The target is a DUF3105 domain-containing protein from Nitriliruptoria.

Target sequence: MVAIALVALLAGCSTGEGDVGTPTATARCAEPELPPIQFGSHLLGDTEPPVPYSSSPPTSGWHSSGAIPIGVGELSGPQQVSVLESGAVVITHGRLAATESTDLAALANGRFDGRIAVTPYERLTDGEVVLAGWGVLQRCDGVDVGAVETFVAAYAAEAPTVPGLDDVPRTEGVGDAP

Starting minibinder sequence: PIFKAVRLSSGYYKAEVFSDSGELLETNDDAEKEGDTFYFEARFYDPDDDEWYNALIVYNAKTGILSAIDLDQ

Backbone model:
């Protein structure tokens, strides 16, 4: 009984130890979730999706047209999906302590420049942080820099395209948008 | 945006979409209604890239949600 539970937990917690770096649960972050991948076209202007996303924050589906920079700044749901489609990761957050906000900005503007967008998301509670890639999300109860590093290594393209410009059909699995 | 629709003798709808400031953005005399949802095709101008698009305009009158779906992509 105990051995089976411990083995399952250990197998789920083998984070970043030399495999392809598949994220697993950490002290602050839950096991990743795989929301159903939705098909969606470009939404024009600032209009809304005609149907709800499969997750909140979104991880696939209807998305914005028009160029969207990857960095720190408020993004709508459709803009977040455009960033995911480009191959970048989106980190959404509720209200954070100033040090946590600074840590996220340092990651987005430094080591992971052009690979992480950071946006507040009003549907999250204080302290909540969610890491999103195409078709995958990981919910955290705060900023966990190691979890971010593992998640980006697994799911972010090295050179994301420009979000919101043209094209790419996204019918494949997790992390496949680029 | 603000959506208005009037049923025509044809059985179709005249649909009008206004900006929040009251400017008429889109209109169509052949809008269809399915349940609480109105929809029609229109040429849609996007000022962000100064381009015209073929769009499907979808409005859910129960929720107030309006979508402009790009038909060219």
């Amino acid at each position: 009984m105990v051995a089976i539970a411990l083995v399952a937990l250990l197998a789920g917690c083998s984070t970043g130890e030399g495999d392809v770096g598949t994220p697993t649960a950490t002290a602050r972050c839950a096991e990743p979730e795989l929301p159903p991948i939705q098909f969606g076209s470009h939404l024009l202007g600032d209009t809304e999706p005609p149907v709800p996303y499969s997750s909140s924050p979104p991880t696939s589906g209807w998305h914005s047209s028009g160029a969207i920079p990857i960095g720190v700044g408020e993004l709508s749901g459709p803009q977040q999906v455009s960033v995911l489609e480009s191959g970048a990761v989106v980190i959404t957050h509720g209200r954070l302590a100033a040090t946590e906000s600074t840590d996220l900005a340092a990651l987005a503007n430094g080591r992971f420049d052009g690979r992480i967008a950071v946006t507040p998301y009003e549907r999250l509670t204080d302290g909540e942080v969610v890491l999103a890639g195409w078709g995958v999300l990981q919910r955290c109860d705060g900023v966990d820099v190691g979890a971010v590093e593992t998640f980006v290594a697994a799911y972010a393209a090295e050179a994301p395209t420009v979000p919101g410009l043209d094209d790419v059909p996204r019918t494949e699995g997790v992390g496949d948008a680029p | 945006p603000i959506f208005k629709a009037v049923r025509l003798s044809s059985g179709y709808y005249k649909a009008e979409v206004f900006s929040d400031s009251g400017e008429l953005l889109e209109t169509n005399d052949d809008a269809e209604k399915e349940g609480d949802t109105f929809y029609f095709e229109a040429r849609f101008y996007d000022p962000d890239d100064d381009e015209w698009y073929n769009a499907l305009i979808v409005y859910n009158a129960k929720t107030g949600i309006l979508s402009a779906i790009d038909l060219d992509q």

Every structure and outcome here is a computed prediction, and nothing was measured in a laboratory.

What do the binder mutations P47S and Q73R do?

Result: Predicted binding is essentially unchanged, so the parent stays. Both positions lie in loops, and residue 47 makes no lasting target contact as proline or serine. Gln73 only grazes the target's His42 and Asp167, whereas the longer Arg73 forms a hydrogen bond with the target's Ser65, to no evident benefit in this pairing.

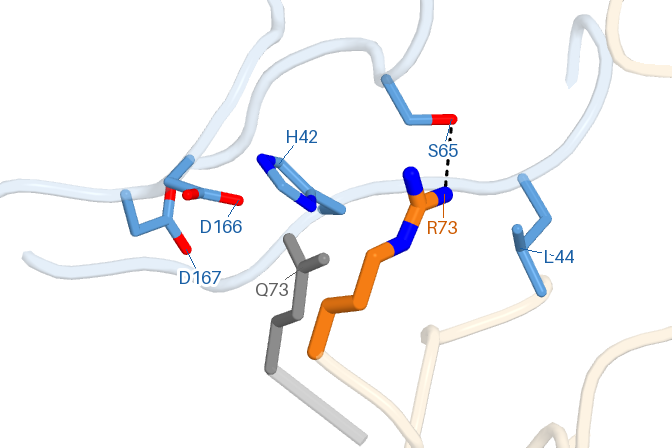
Q73R near the target's His42, Ser65 and Asp167, with the old side chain gray, the new one orange and target residues blue. Only one of the repeated predictions is pictured each time, with dashes for its possible hydrogen bonds; the text goes by what most predictions agree on, which may be fewer bonds.

How does the binder respond to F44L and S67G?

Result: A large predicted loss, with no reliable bound arrangement. In the parent, Phe44 on strand 5 rests against the target's Leu44 and Gly45. Ser67 on strand 7 hydrogen-bonds to the backbone of the target's Glu48 and lies against its Pro50. Leucine offers less surface, while glycine removes the hydroxyl and may loosen the strand. Either could be responsible.

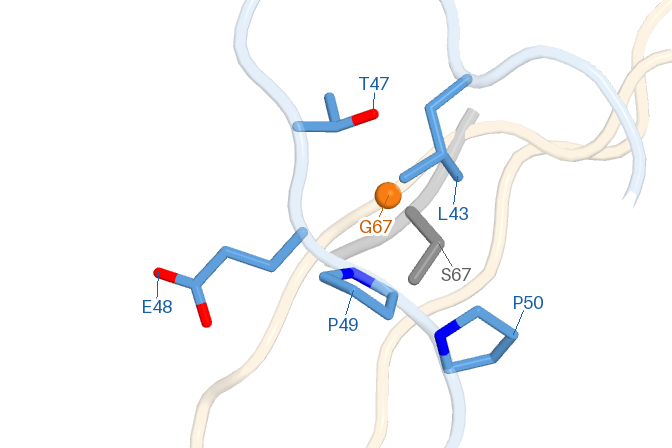
S67G on the parent's pose, near the target's Glu48 and Pro50.

What if strand 7 receives S67I and I69T?

Result: The pair is expected to hurt badly, and the mutant has no convincing placement. Isoleucine cannot supply Ser67's side-chain hydrogen bond. Threonine is smaller and more polar than Ile69, so it is probably a poorer partner for the ring of the target's Trp62.

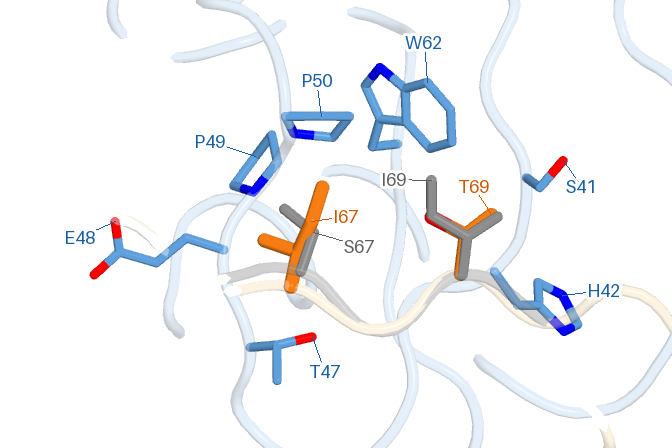
S67I and I69T on the parent's pose, near the target's Glu48, Pro50 and Trp62.

What follows from A55E and A68S?

Result: Binding is predicted to weaken sharply, leaving the complex uncertain. Ala55 on strand 6 just brushes the target's Leu44. Ala68 on strand 7 uses its backbone to hydrogen-bond with the target's Leu44 and Thr47, and also nestles against Thr47. A charge beside leucine or a hydroxyl in that close fit could be costly.

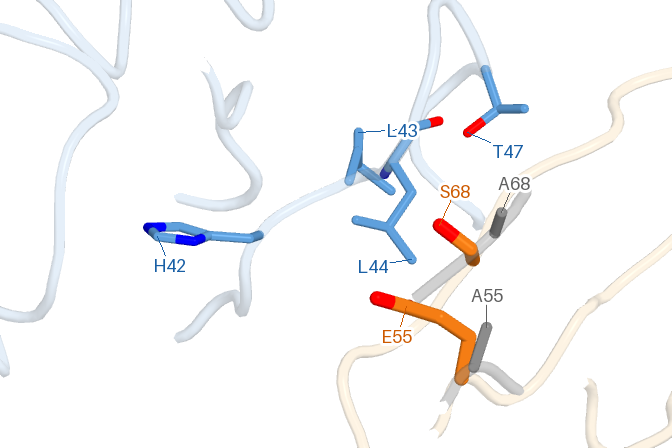
A55E and A68S on the parent's pose, near the target's Leu44 and Thr47.

How do S19D, F38Y and Q73R fare together?

Result: This mutant is predicted to bind more tightly and becomes the parent. Arg73 again reaches the target's Ser65, while the binder's Phe44 loses contact with the target's Gly45. Loop residue 19 and strand 5 residue 38 have no steady target contact before or after. Since Q73R brought no gain alongside P47S, its hydrogen bond cannot simply take the credit.

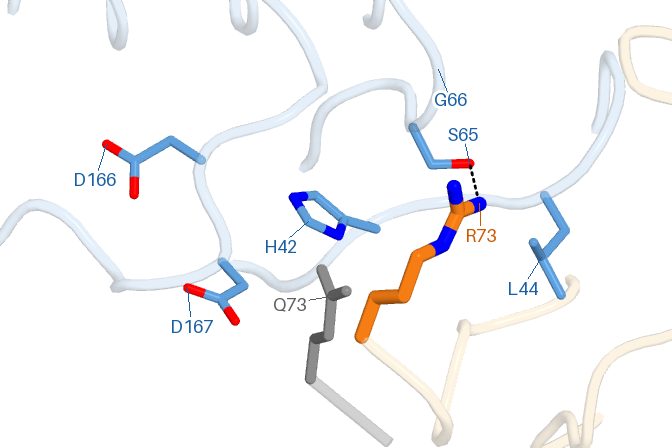
Q73R near the target's His42, Ser65 and Asp167.

What is the effect of V58A, I65L and R73H?

Result: A large predicted loss. Residue 58 on strand 6 skims the target's Pro50 as either valine or alanine. On strand 7, Ile65 grazes the target's Glu48 and Pro49, while Leu65 sits against Glu48, and Ala68 gains contact with the target's Leu44. The shorter His73, however, loses the bond to the target's Ser65. That loss, or poorer packing within the binder, may outweigh the added contacts.

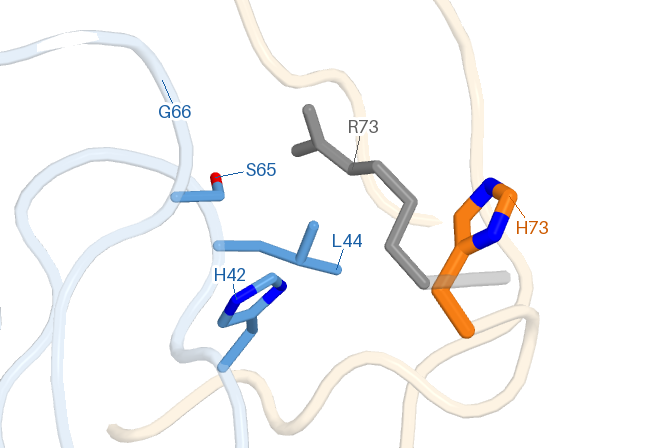
R73H near the target's His42 and Ser65.

What happens with K14M and E26A?

Result: These mutations are expected to help, and both are carried forward. They replace charged side chains with nonpolar ones on strands 2 and 3. Neither position consistently touches the target in parent or mutant, so contacts do not explain the gain.

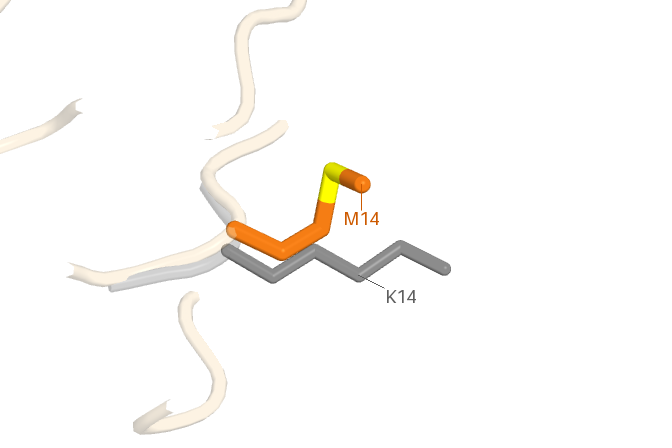
K14M, with the parent laid onto the mutant's pose and no target residue close enough to draw.

Where do R43E, P47S and G64D lead?

Result: They are predicted to strengthen binding, giving a new parent. Residue 43 on strand 5, loop residue 47 and residue 64 on strand 7 all lack steady target contacts, before and after. The binder becomes more negative, and an indirect effect on its fold is possible, but the cause remains open.

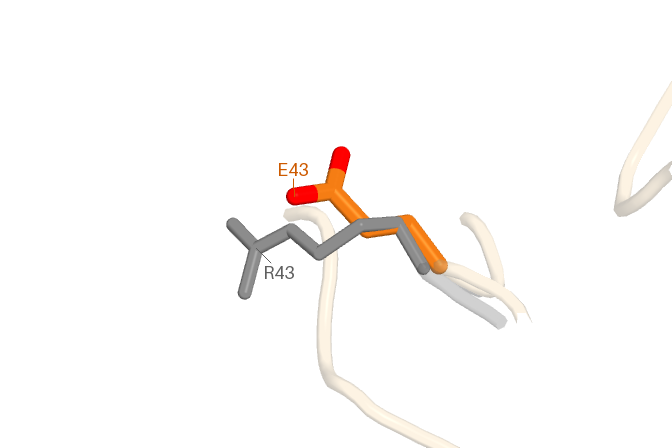
R43E, with no target residue close enough to draw.

What comes of I65R, S67T and D70T, all on strand 7?

Result: Predicted binding falls steeply, and no dependable complex emerges. The parent's Asp70 pairs its backbone with the target's His42 and lies against both His42 and Leu44. Threonine branches close to the backbone, which may disturb the fit at 70 and also at 67, despite keeping a hydroxyl there. Arg65 could in principle attract the target's Glu48, but it does not rescue this combination.

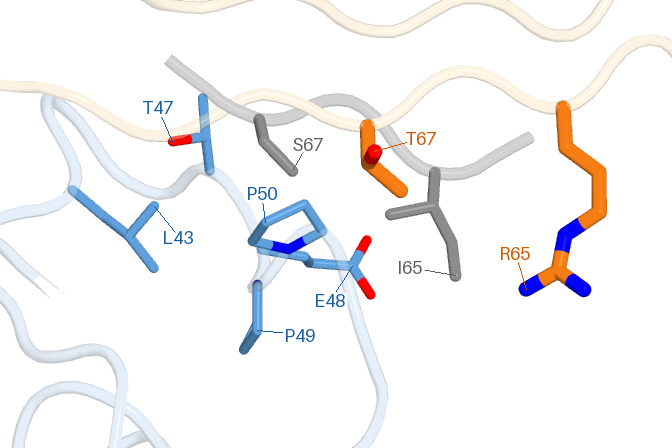
I65R and S67T on the parent's pose, near the target's Glu48, Pro49 and Pro50.

How does a mutant with F44M, L66T and R73N compare?

Result: It is predicted to bind far more weakly, and its position on the target is unresolved. Flexible methionine replaces the ring against the target's Leu44, and asparagine has less reach toward the target's Ser65. Leu66 on strand 7 pairs backbone to backbone with the target's Glu48. Threonine keeps those backbone atoms but might change how the strand sits.

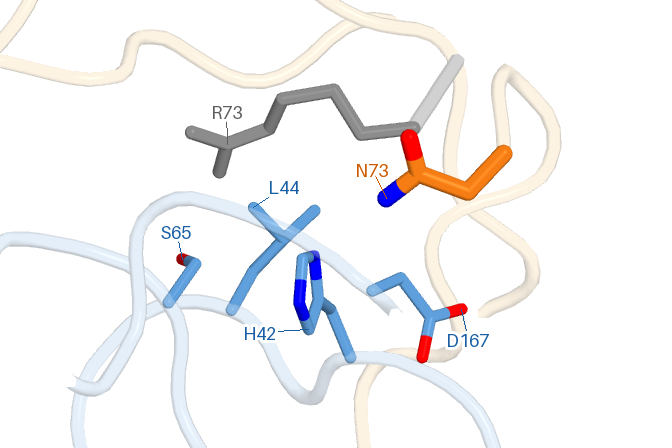
R73N on the parent's pose, near the target's His42, Ser65 and Asp167.

What about F44R, I65R and S67W?

Result: The trio is expected to hurt greatly and yields no trustworthy bound structure. Arginine at 44 puts a charge where phenylalanine covered the target's Leu44, and Arg65 adds another near the target's Glu48. Tryptophan is probably too bulky for the space Ser67 occupies beside the target's Pro50.

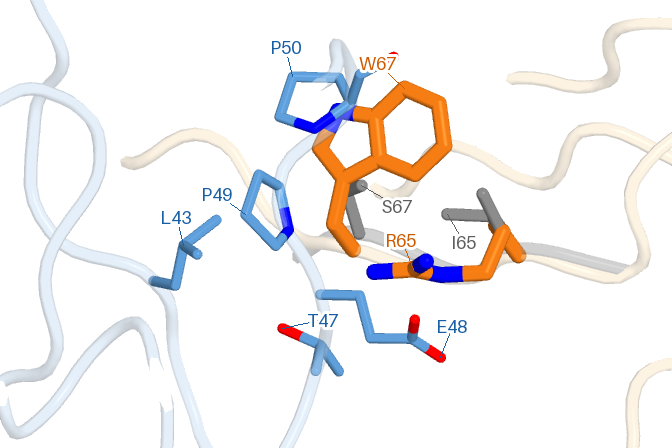
I65R and S67W on the parent's pose, near the target's Glu48, Pro49 and Pro50.

What do S67Q, D70F and R73T bring?

Result: A large predicted loss, with the binder's placement in doubt. Glutamine can donate a hydrogen bond, but may be too long to reach the target's Glu48 backbone as serine does. Phe70 could crowd the target's His42 and Leu44, and Thr73 is likely too short to reach its Ser65.

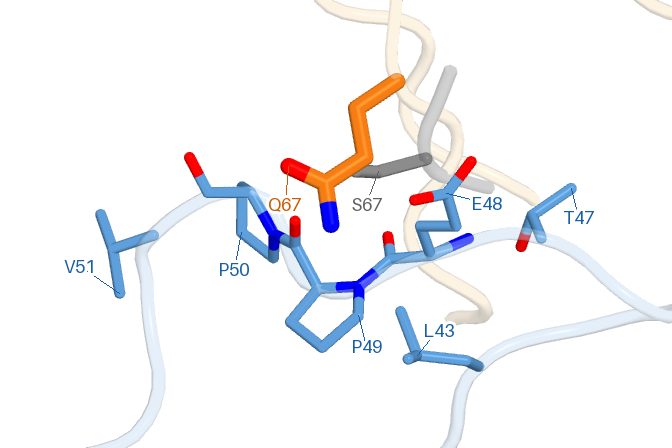
S67Q on the parent's pose, near the target's Glu48 and Pro50.

How do N54M, I65Y and A68Y affect the binder?

Result: They are predicted to weaken binding greatly, and no clear pose is found. Asn54 on strand 6 makes only glancing contact with the target's Leu44, as Ile65 does with its Glu48 and Pro49. Ala68 lies directly against the target's Thr47, where a tyrosine ring could force the backbones apart. This is a plausible cause, though not an isolated one.

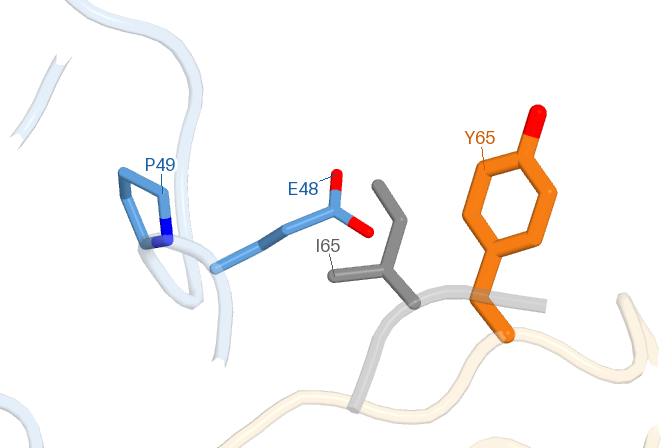
I65Y on the parent's pose, near the target's Glu48 and Pro49.

What does combining I65L, S67I and R73H do?

Result: The mutant is predicted to bind much more weakly, in a shifted position. Ile67 still meets the target's Pro50 but lacks the hydrogen bond to its Glu48. The binder's Leu66 also loses its backbone pairing with Glu48, and Ala68 no longer rests on the target's Thr47. Leu65 has no steady contact, and His73 trades the bond to the target's Ser65 for a backbone bond to its His42. The pattern suggests that strand 7 has partly slipped from its seat.

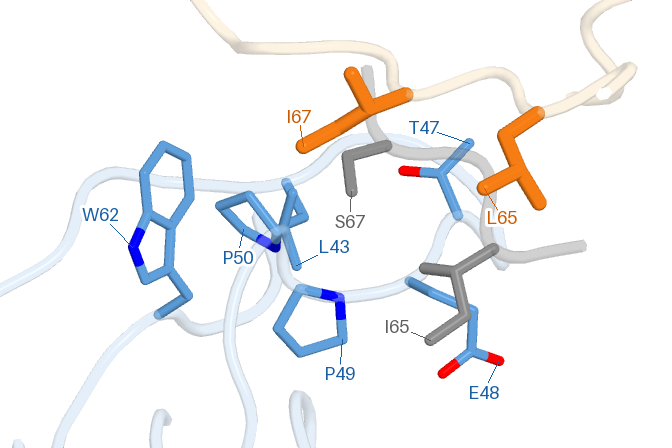
I65L and S67I near the target's Glu48, Pro49 and Pro50.

What is the outcome of A68T, I69V and R73F?

Result: Predicted binding drops heavily, without a credible bound pose. Threonine adds bulk against the target's Thr47, valine offers less surface to its Trp62, and phenylalanine cannot reproduce arginine's hydrogen bond to its Ser65. Their separate effects are unknown.

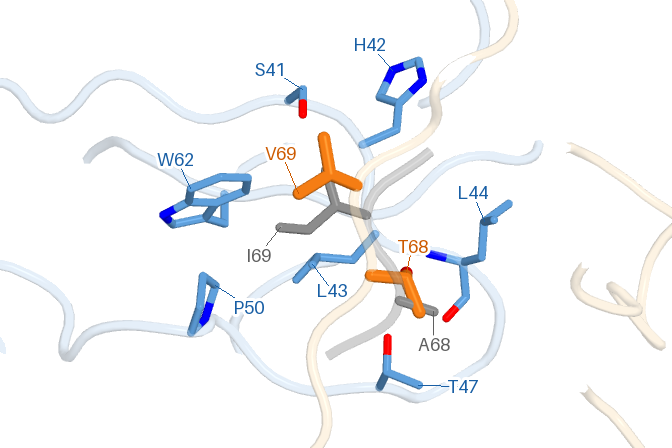
A68T and I69V on the parent's pose, near the target's Thr47 and Trp62.

The best design carries K14M, S19D, E26A, F38Y, R43E, P47S, G64D and Q73R. It is predicted to bind far more tightly than the starting minibinder, with a confidently modelled interface.

Final sequence: PIFKAVRLSSGYYMAEVFDDSGELLATNDDAEKEGDTYYFEAEFYDSDDDEWYNALIVYNAKTDILSAIDLDR

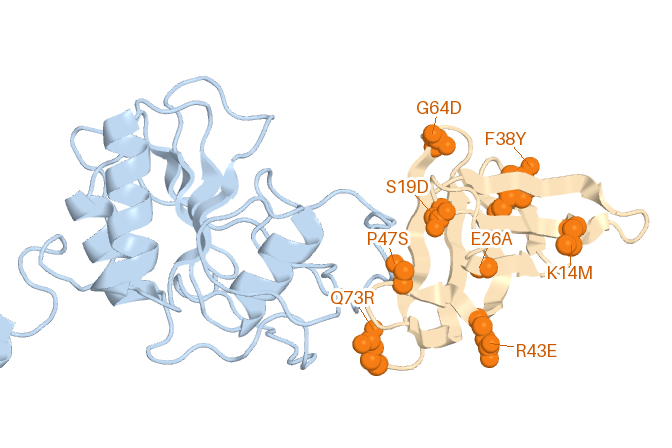
The final complex, with the target pale blue, the binder pale orange and side chains that differ from the start as orange spheres.

Against this target, the predictions favor a binder strand laid along the loop from His42 to Pro50, with binder residues Leu66, Ala68 and Asp70 pairing their backbones with the target's Glu48, Leu44 and His42, respectively. They favor a small, unbranched hydrogen-bond donor at 67, as serine provides, and a compact alanine at 68. Hydrophobic Ile69 covers the target's Trp62, while the aromatic Phe44 and Tyr53 flank the target's Leu44, although Tyr53 was never varied. Arg73 adds a polar link to the target's Ser65.

The changes to avoid appear to be extra bulk or branching at 67, 68 and 70, smaller side chains at 69, and loss of the ring at 44. Every mutant that replaced Ile65 or Arg73 also brought a large predicted loss. Because mutations always came in groups, these preferences are inferences. The predicted gains came with strand 7's contact residues intact, and apart from Q73R, all retained mutations lie at positions with no steady target contact.